Changing an antibody Fv against a YcfA-like protein

The target was a YcfA-like protein from Marine Group I: MKIKDYPELSWKQIQQVLENKGYVEIQMNEKCYIHLQKDKKNVRIIKVEKVPRLFLQHIINETRIPIEAFVNAK

The starting antibody Fv was: VH: EVQLQQSGAELVRPGALVKLSCKASGFTVSDYNMHWVKQRPEQGLELIGWIIPRFDLIIYDPKFQDKASITADTSSNTAYLQLSSLTSEDTAVYYCARMDFFYIDYWGQGTTLTVSS VL: DIKMTQSPSSMSASLGESVTITCKASRDIYSVLSWYQQKPWKSPKTLIYYTDKLADGVPSRFSGSGSGQDYSLTISSLESDDTATYYCLQTFSDLPTFGSGTKLELK

Structure prediction before any mutation:
């Protein structure tokens, strides 16, 4: 799947996908990002309602969660 | 090739206002955390703040909240740092820098600001 | 705010030796730490990102390690060109913070 076909998700939709895959939010009182961790892998999600496809691609590359999990979250 | 080209040296008087620029080439400034960093003579690096221009999302170090204004013009692919009410403590080199997700990967050449009475 | 305590503030070492510079964060920064080299009158240059990953073009005699709150930069086989000031930076939080710097001089 090419990046142009990636869904435009909110940060909360992305968070839910990560949590369903065992990521746990690191509790921080931050304005711009939320942070999640699984097995010492860090992911941060910019807190915007339409997360750019390039940012989603980065998250997929870091987590190796299949793109289908994000498509289904839409 | 990624480059950050900063504006030229400034010599200004106390109480003045100055606007420094950082023109990006080789990437679209809109999609990156563009940082501004202060270094006083013989001193360490201090973050002033950063902007992601696409979202107009801006963070300042609290000690610069009332001193600095960070903006960007996406049509000219340029980030700006405005400093107000200048004093001798603002005499420093100012760097712009790009962050790629988790680390700064490119630095501008620095702009020297001298505040002299 | 996350405070970065960098040590030592300065050091001297001989060609061919190995030195280690440390940074301690006031809280866990989850390995989101980088190291920068700044030579006199020059912009900083990225050496290491994400604790232990070398930036392009950086010699393998530079290495990073650490986790949690404790991180270090090791420079082996010191060369005269390594005379510089070294800084750590945490970019884990919304407000990145630098260590105070380590000035390294070669004898």
């Amino acid at each position: 799947m090419k990046i142009k076909d990636y869904p435009e998700l909110s940060w909360k939709q992305i968070q839910q996908v990560l949590e369903n895959k065992g990521y746990v939010e690191i509790q921080m009182n931050e304005k711009c990002y939320i942070h999640l961790q699984k097995d010492k892998k860090n992911v941060r999600i910019i807190k915007v309602e339409k997360v750019p496809r390039l940012f989603l691609q980065h998250i997929i590359n870091e987590t190796r969660i299949p793109i289908e999990a994000f498509v289904n979250a839409k | 090739e990624v480059q950050l080209q900063q504006s030229g040296a400034e010599l200004v008087r106390p109480g003045a206002l100055v606007k420094l620029s950082c023109k990006a080439s080789g990437f679209t400034v809109s999609d990156y955390n563009m940082h501004w960093v202060k270094q006083r003579p013989e001193q360490g690096l201090e973050l002033i703040g950063w902007i992601i221009p696409r979202f107009d999302l801006i963070i300042y170090d609290p000690k610069f909240q009332d001193k600095a204004s960070i903006t960007a013009d996406t049509s000219s692919n340029t980030a700006y740092l405005q400093l107000s009410s200048l004093t001798s403590e603002d005499t420093a080199v100012y760097y712009c820098a790009r962050m790629d997700f988790f680390y700064i990967d490119y630095w501008g050449q620095g702009t020297t600001l001298t505040v002299s009475s | 705010d996350i405070k970065m305590t960098q040590s030592p503030s300065s050091m001297s070492a001989s060609l061919g030796e190995s030195v280690t510079i440390t940074c301690k964060a006031s809280r866990d920064i989850y390995s989101v730490l980088s190291w920068y080299q700044q030579k006199p009158w020059k912009s900083p240059k990225t050496l290491i990102y994400y604790t232990d990953k070398l930036a392009d073009g950086v010699p393998s005699r530079f290495s990073g390690s650490g986790s949690g709150q404790d991180y270090s930069l090791t420079i082996s086989s010191l060369e005269s060109d390594d005379t510089a000031t070294y800084y750590c930076l945490q970019t884990f939080s919304d407000l990145p913070t630098f260590g105070s710097g380590t000035k390294l001089e070669l004898k």

The site included target Y33, H35, Q37, N42, R44 and I46 on strands, helical L54, F55 and H58, and loop residues such as I26, M28, E30, K31, C32, V48 and P52. Numbering is sequential along each chain and follows no antibody scheme. All structures and binding effects described here were computed, not measured.

Round 1 combined heavy-chain I58L in CDR-H2 with light-chain F92Y in CDR-L3. The isoleucine's backbone had hydrogen-bonded to target K31, and the phenylalanine had rested against target I26, M28 and H35. The pair was predicted to be very harmful. The antibody could no longer be placed reliably, perhaps because the added hydroxyl fitted poorly.

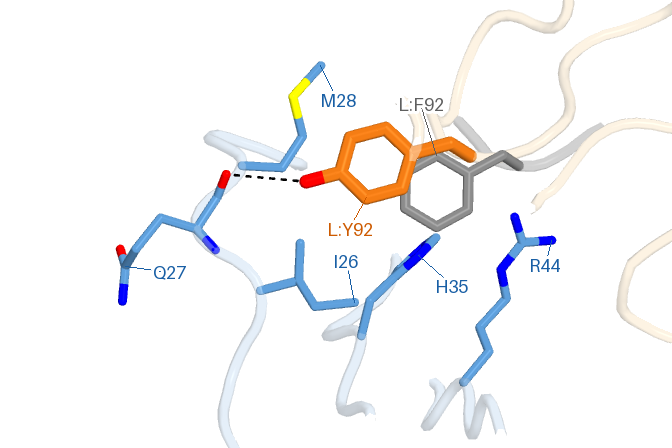
Light-chain F92Y near target I26, M28 and H35, with the old side chain gray, the new one orange and target residues blue. The close-ups each come from a single predicted structure, whose polar contacts are dashed; the text goes by what most predictions agree on, which may be fewer bonds.

Round 2 made heavy-chain D31E/Y32F/D105K in CDR-H1 and CDR-H3. Of these, only D31 had reached the target, grazing its F55. The changes were predicted to be helpful and gave a new lead. Heavy-chain E31 brushed target P52 and F55, heavy-chain F32 brushed target L54, and the lysine made no lasting contact. A new salt bridge from heavy-chain R54 to target E8 and packing of heavy-chain F101 against target L54 suggested an indirect benefit.

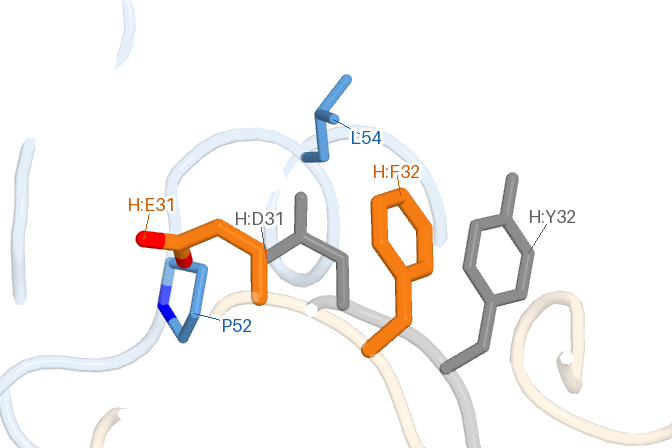
Heavy-chain D31E/Y32F with target P52 and L54.

Round 3 tried heavy-chain N33H/R54K. The asparagine had hydrogen-bonded to target Y33, and the arginine had paired with target E8. Predicted to be helpful, both changes were carried forward. The salt bridge vanished, but the histidine kept the hydrogen bond and also packed against target Y33. A ring able to do both may have suited that tyrosine.

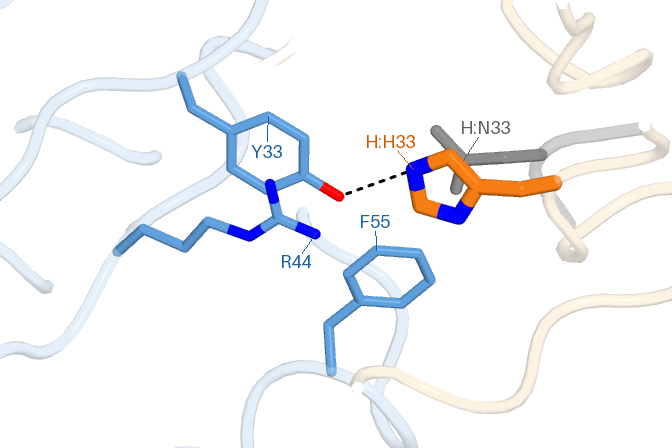
Heavy-chain N33H with target Y33, R44 and F55.

Round 4 paired heavy-chain I59V with light-chain R27Y. The isoleucine had lain against target K31 and C32, the arginine against target M28. This was predicted to be very harmful. The shorter valine only skimmed its partners and the tyrosine made no stable contact, though packing gained elsewhere left the size of the penalty unexplained.

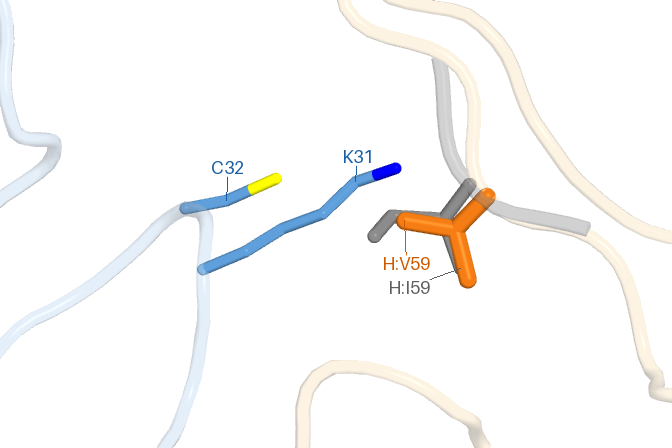
Heavy-chain I59V with target K31 and C32.

Round 5 joined heavy-chain E31D to light-chain F92Y. The glutamate had packed against target P52, the phenylalanine against target M28, H35 and N42. The predicted effect was severely harmful, and no dependable complex emerged. Light-chain F92Y, shared with round 1, was the likelier cause, although it was never tested alone.

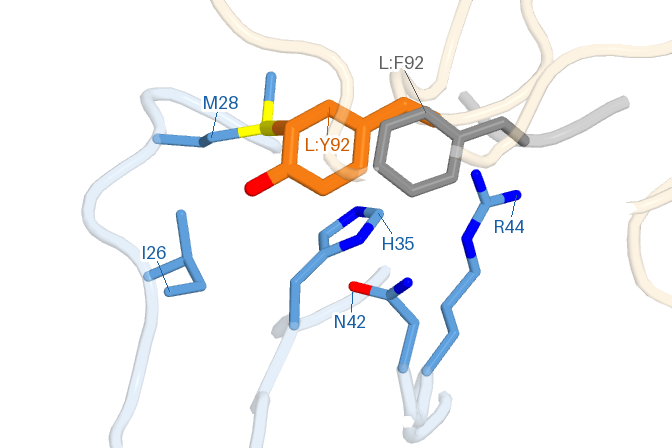
Light-chain F92Y with target M28, H35, N42 and R44.

Round 6 made heavy-chain E31V/L57R, at the glutamate on target P52 and a CDR-H2 leucine spanning target C32 and I46. It was predicted to be very harmful. Valine still met target P52, but arginine lost target I46 and the antibody shifted, pulling heavy-chain I58 and I59 off the target K31–C32 loop. The long charged side chain may have driven that shift.

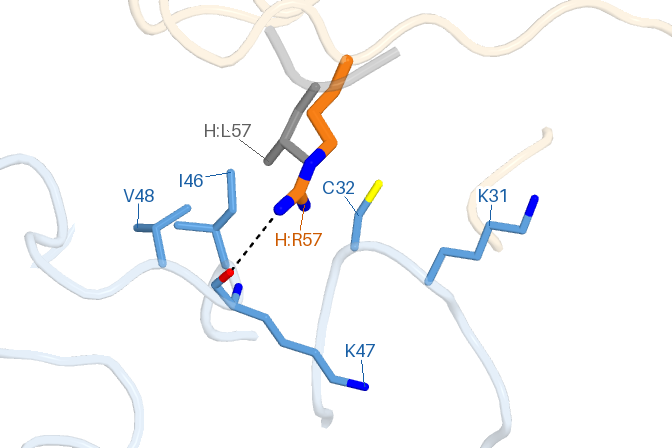
Heavy-chain L57R with target K31, C32 and I46.

Round 7 introduced heavy-chain I52F in CDR-H2 and light-chain V32Y in CDR-L1. The isoleucine had only grazed target Y33, I46 and F55, and the valine had no regular partner. The pair was predicted to be helpful and entered the current lead. The phenylalanine packed against target I46 and F55, the tyrosine against target H35 and N42, while light-chain Y30 and Y50 regained hydrogen bonds to target N42 lost in round 2. The larger rings probably filled unused space.

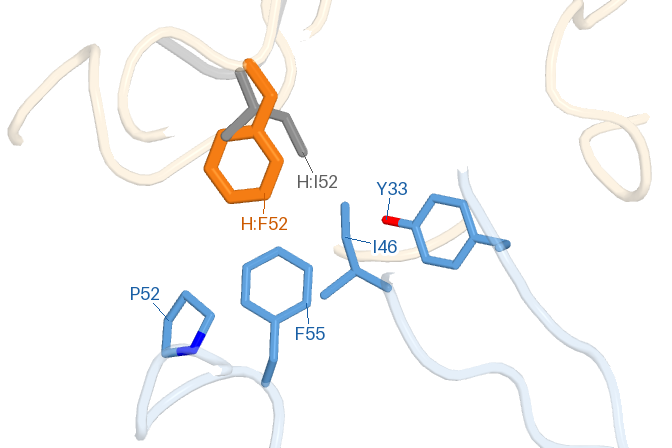
Heavy-chain I52F with target Y33, I46 and F55.

Round 8 tested heavy-chain F55D with light-chain Y30N. The phenylalanine had covered target V48 and P52, the tyrosine target I26, Q37 and N42. The changes were predicted to be very harmful, leaving no reliable binding arrangement. Putting a carboxylate against a nonpolar patch was a plausible cause.

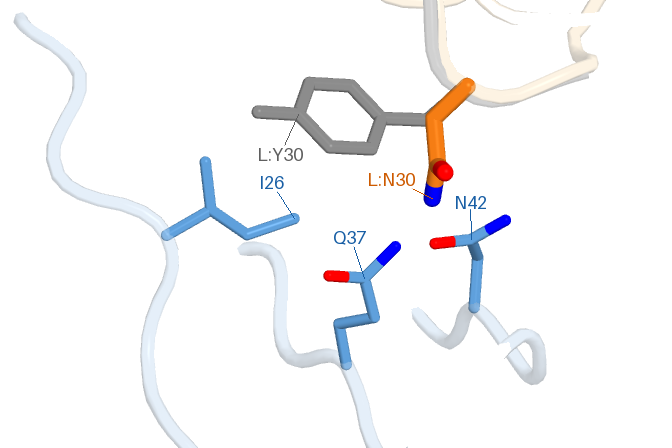
Light-chain Y30N, laid onto the earlier design's pose, with target I26, Q37 and N42.

Round 9 combined heavy-chain I59K with light-chain Y50T in CDR-L2. The isoleucine had touched target C32, and the tyrosine had hydrogen-bonded to target N42. A strongly harmful effect was predicted. Neither replacement held a contact, and light-chain Y32 came away from target H35. That disturbance, or a positive charge near target K31, may have been responsible.

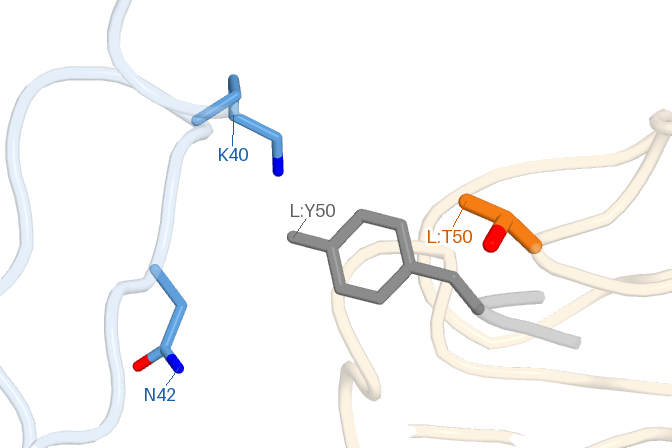
Light-chain Y50T with target K40 and N42.

Round 10 made heavy-chain F55I and light-chain Y50V, replacing the ring on target V48 and P52 and the tyrosine bonded to target N42. This was predicted to be very harmful. Isoleucine reached only target V48, valine found no partner, and heavy-chain L57 left target I46. Thinner coverage of the nonpolar patch probably contributed.

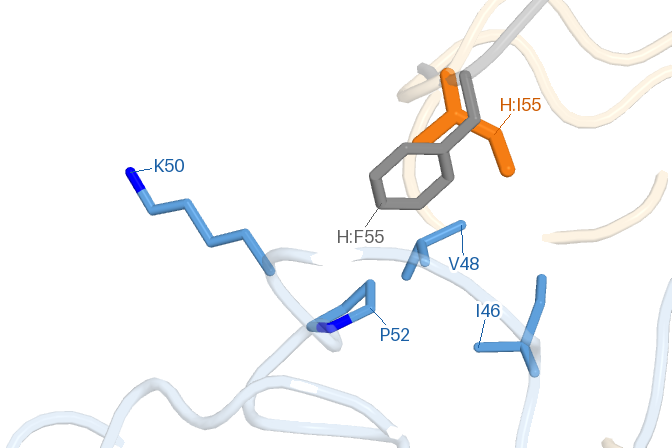
Heavy-chain F55I with target I46, V48 and P52.

Round 11 tried heavy-chain F52Y/L57K/F101P. The first two residues had shared target I46, with heavy-chain F52 also on target F55. Heavy-chain F101, in CDR-H3, had lain across target L54, F55 and H58, its backbone hydrogen-bonded to target R44. The set was predicted to be harmful. Tyrosine and lysine both reached target V48, but proline lost target H58 and the bond to target R44. Its lack of an aromatic ring and a backbone NH offered a likely reason.

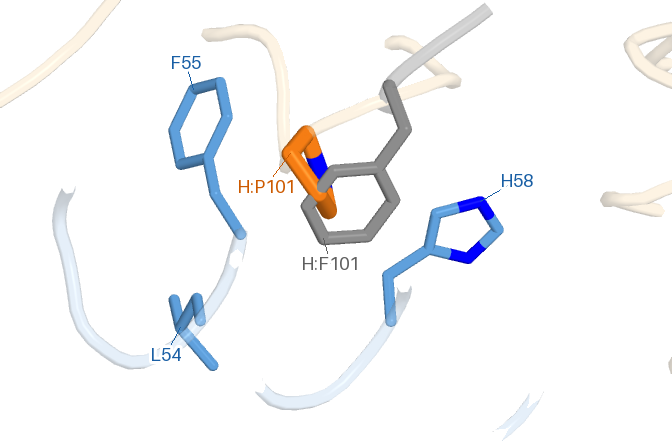
Heavy-chain F101P with target L54, F55 and H58.

Round 12 combined heavy-chain I59D/F102D with light-chain Y50Q. The old residues had contacted target C32, H58 and N42, respectively. The changes were predicted to be harmless but brought no gain, so the current lead stayed. Heavy-chain D59 made no stable contact, and heavy-chain D102 sat near the like charge of target E62. A hydrogen bond from the glutamine to target E62 may have compensated.

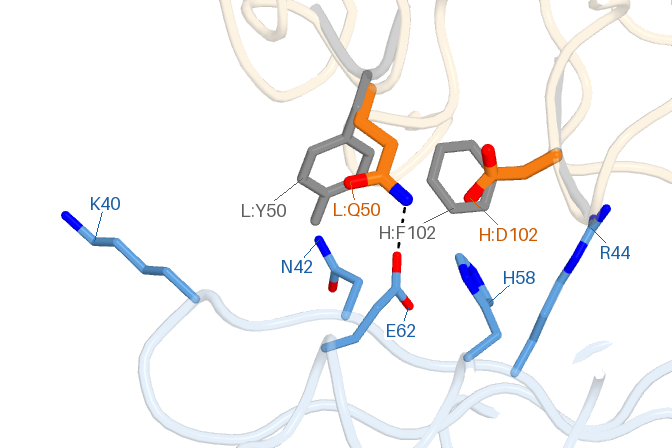
Heavy-chain F102D and light-chain Y50Q with target N42, H58 and E62.

Round 13 paired heavy-chain I58T with light-chain Y30A. The isoleucine no longer had a partner, whereas the tyrosine had covered target I26, Q37 and N42. The pair was predicted to be harmless and was not adopted. Alanine touched only target N42, but light-chain Y32 now hydrogen-bonded to that residue and packed against target R44, apparently making up for the missing ring.

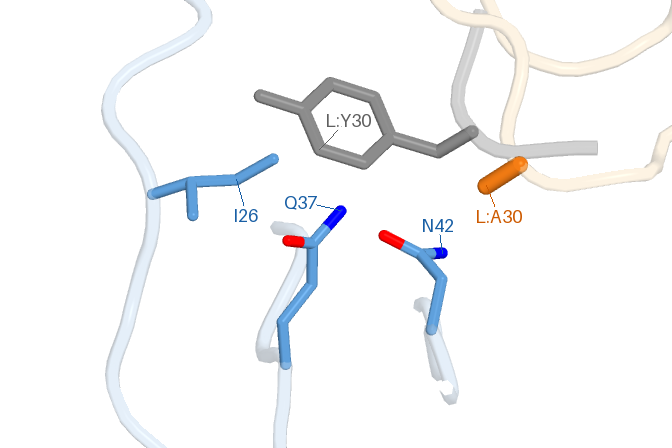
Light-chain Y30A with target I26, Q37 and N42.

Round 14 tested heavy-chain F52S with light-chain D94I. The phenylalanine had packed against target I46 and F55, and the CDR-L3 aspartate, though close to acidic target E30, had hydrogen-bonded to the backbone of target K31 and C32. The result was predicted to be very harmful, with no trustworthy placement. Either loss could have mattered, since serine offers little packing surface and an isoleucine side chain cannot accept hydrogen bonds.

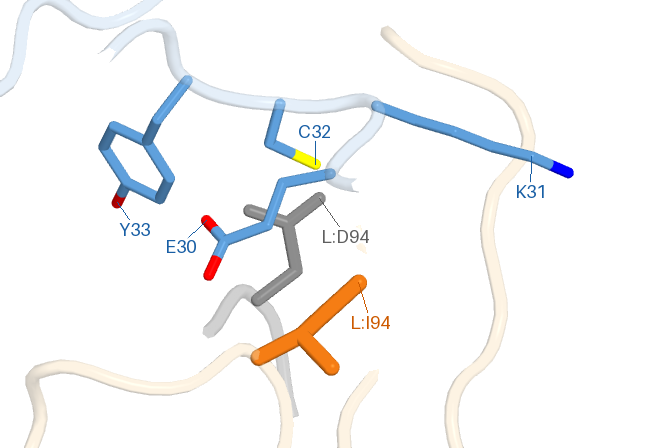
Light-chain D94I with target E30, K31 and C32.

Round 15 made heavy-chain F52Y and light-chain Y32R/S93Y. The phenylalanine had met target I46 and F55, the tyrosine had met target H35 and N42, and the serine had grazed target E30. Together they were predicted to be harmful. Heavy-chain Y52 kept its partners and light-chain Y93 packed against target E30, while arginine bonded to the backbone of target N42 and formed a salt bridge with target E62. These gains seemingly did not repay packing lost at target I26, H35 and Q37.

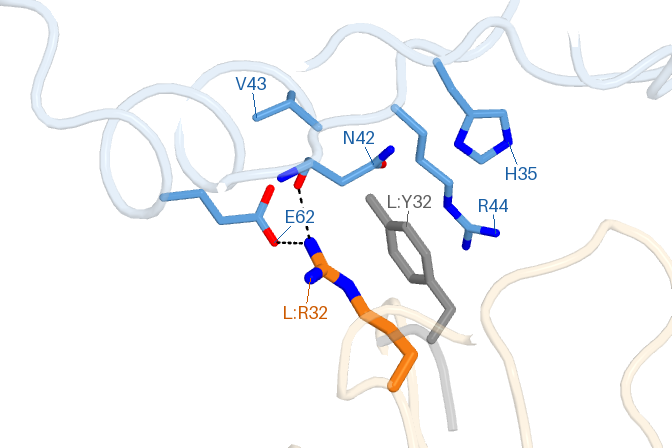
Light-chain Y32R with target H35, N42 and E62.

Round 16 combined heavy-chain F101G with light-chain F92L/S93N. The heavy-chain ring had covered target L54, F55 and H58, the light-chain ring had covered target M28 and H35, and the serine had brushed target E30. The predicted effect was very harmful. Leucine retained both packing partners and asparagine made only glancing contacts. Glycine kept the backbone bond to target R44 but lost the helix packing, probably the greater cost.

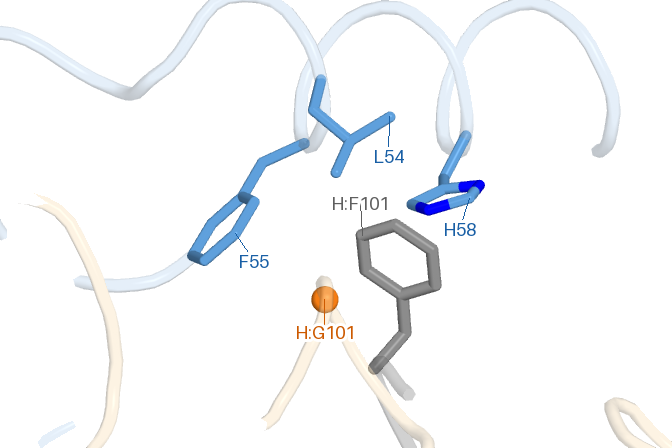
Heavy-chain F101G with target L54, F55 and H58.

Round 17 tried light-chain Y32I/Y50S. Both tyrosines had contacted target N42, and the first also target H35. This was predicted to be severely harmful. Isoleucine held only target N42, serine made no lasting contact, and light-chain Y30 stopped packing against target N42. Removing both rings may have left these strands too sparsely covered.

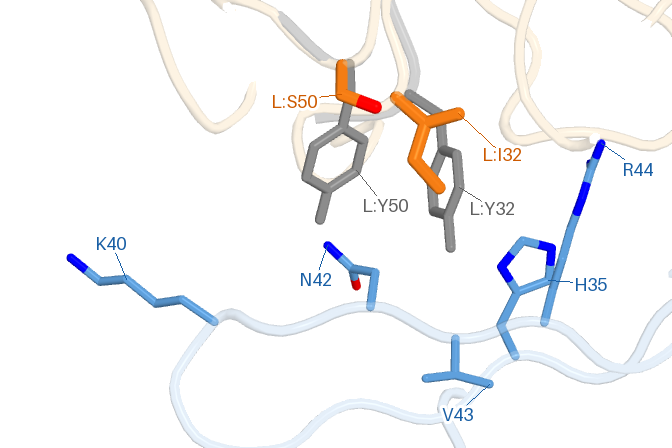
Light-chain Y32I/Y50S with target H35, N42 and R44.

Round 18 joined heavy-chain F101D to light-chain Y30D/S93G. The phenylalanine had rested on target L54, F55 and H58, the tyrosine on target I26, Q37 and N42, and the serine lightly on target E30. The set was predicted to be very harmful. Heavy-chain D101 gained a salt bridge to target R44 and a hydrogen bond to target H58 but lost target L54. Light-chain D30 kept only target N42, the glycine made faint contacts, and light-chain Y32 lost its packing. The cost of burying charge and shedding aromatic contacts probably outweighed the new bonds.

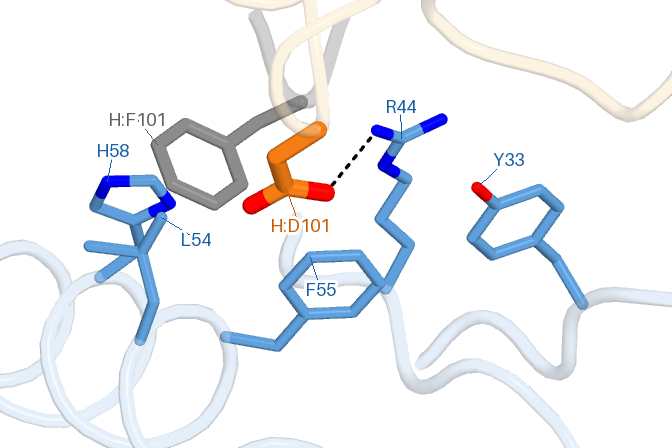
Heavy-chain F101D with target R44, L54 and H58.

The best design was the lead from round 7, predicted to be far better than the start. It carried heavy-chain D31E/Y32F/N33H/I52F/R54K/D105K and light-chain V32Y: VH: EVQLQQSGAELVRPGALVKLSCKASGFTVSEFHMHWVKQRPEQGLELIGWIFPKFDLIIYDPKFQDKASITADTSSNTAYLQLSSLTSEDTAVYYCARMDFFYIKYWGQGTTLTVSS VL: DIKMTQSPSSMSASLGESVTITCKASRDIYSYLSWYQQKPWKSPKTLIYYTDKLADGVPSRFSGSGSGQDYSLTISSLESDDTATYYCLQTFSDLPTFGSGTKLELK

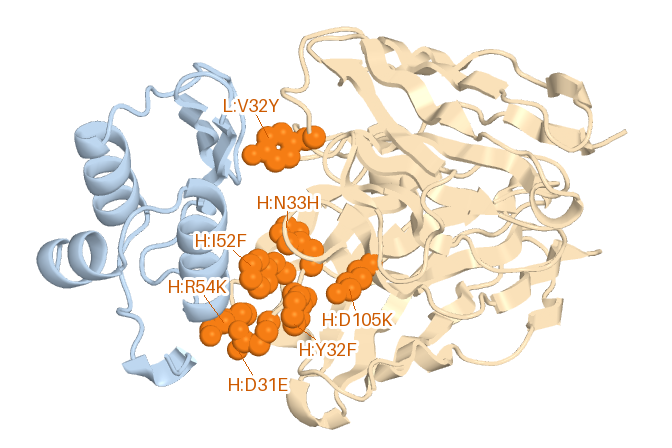
The final complex, with the target pale blue, the binder pale orange and side chains that differ from the start as orange spheres.

Against this target, the predictions favored broad aromatic packing, although changes always came in groups and each position's role remained an inference. On the heavy chain they favored H33 against target Y33, phenylalanines at 52 and 55 over target I46, V48, P52 and F55, a nonpolar L57 beside them, and F101 on the helix with its backbone bonded to target R44. On the light chain they favored Y32 over target H35 and N42, F92 against target M28 and H35, and D94 accepting hydrogen bonds from the target K31–C32 backbone.

Heavy-chain 58, 59 and 102 and light-chain 30 and 50 tolerated change in particular combinations. The predictions disfavored designs that added a hydroxyl to light-chain F92, placed a positive charge at heavy-chain 57, shrank the central rings, or traded those rings for charged side chains, even when a salt bridge formed.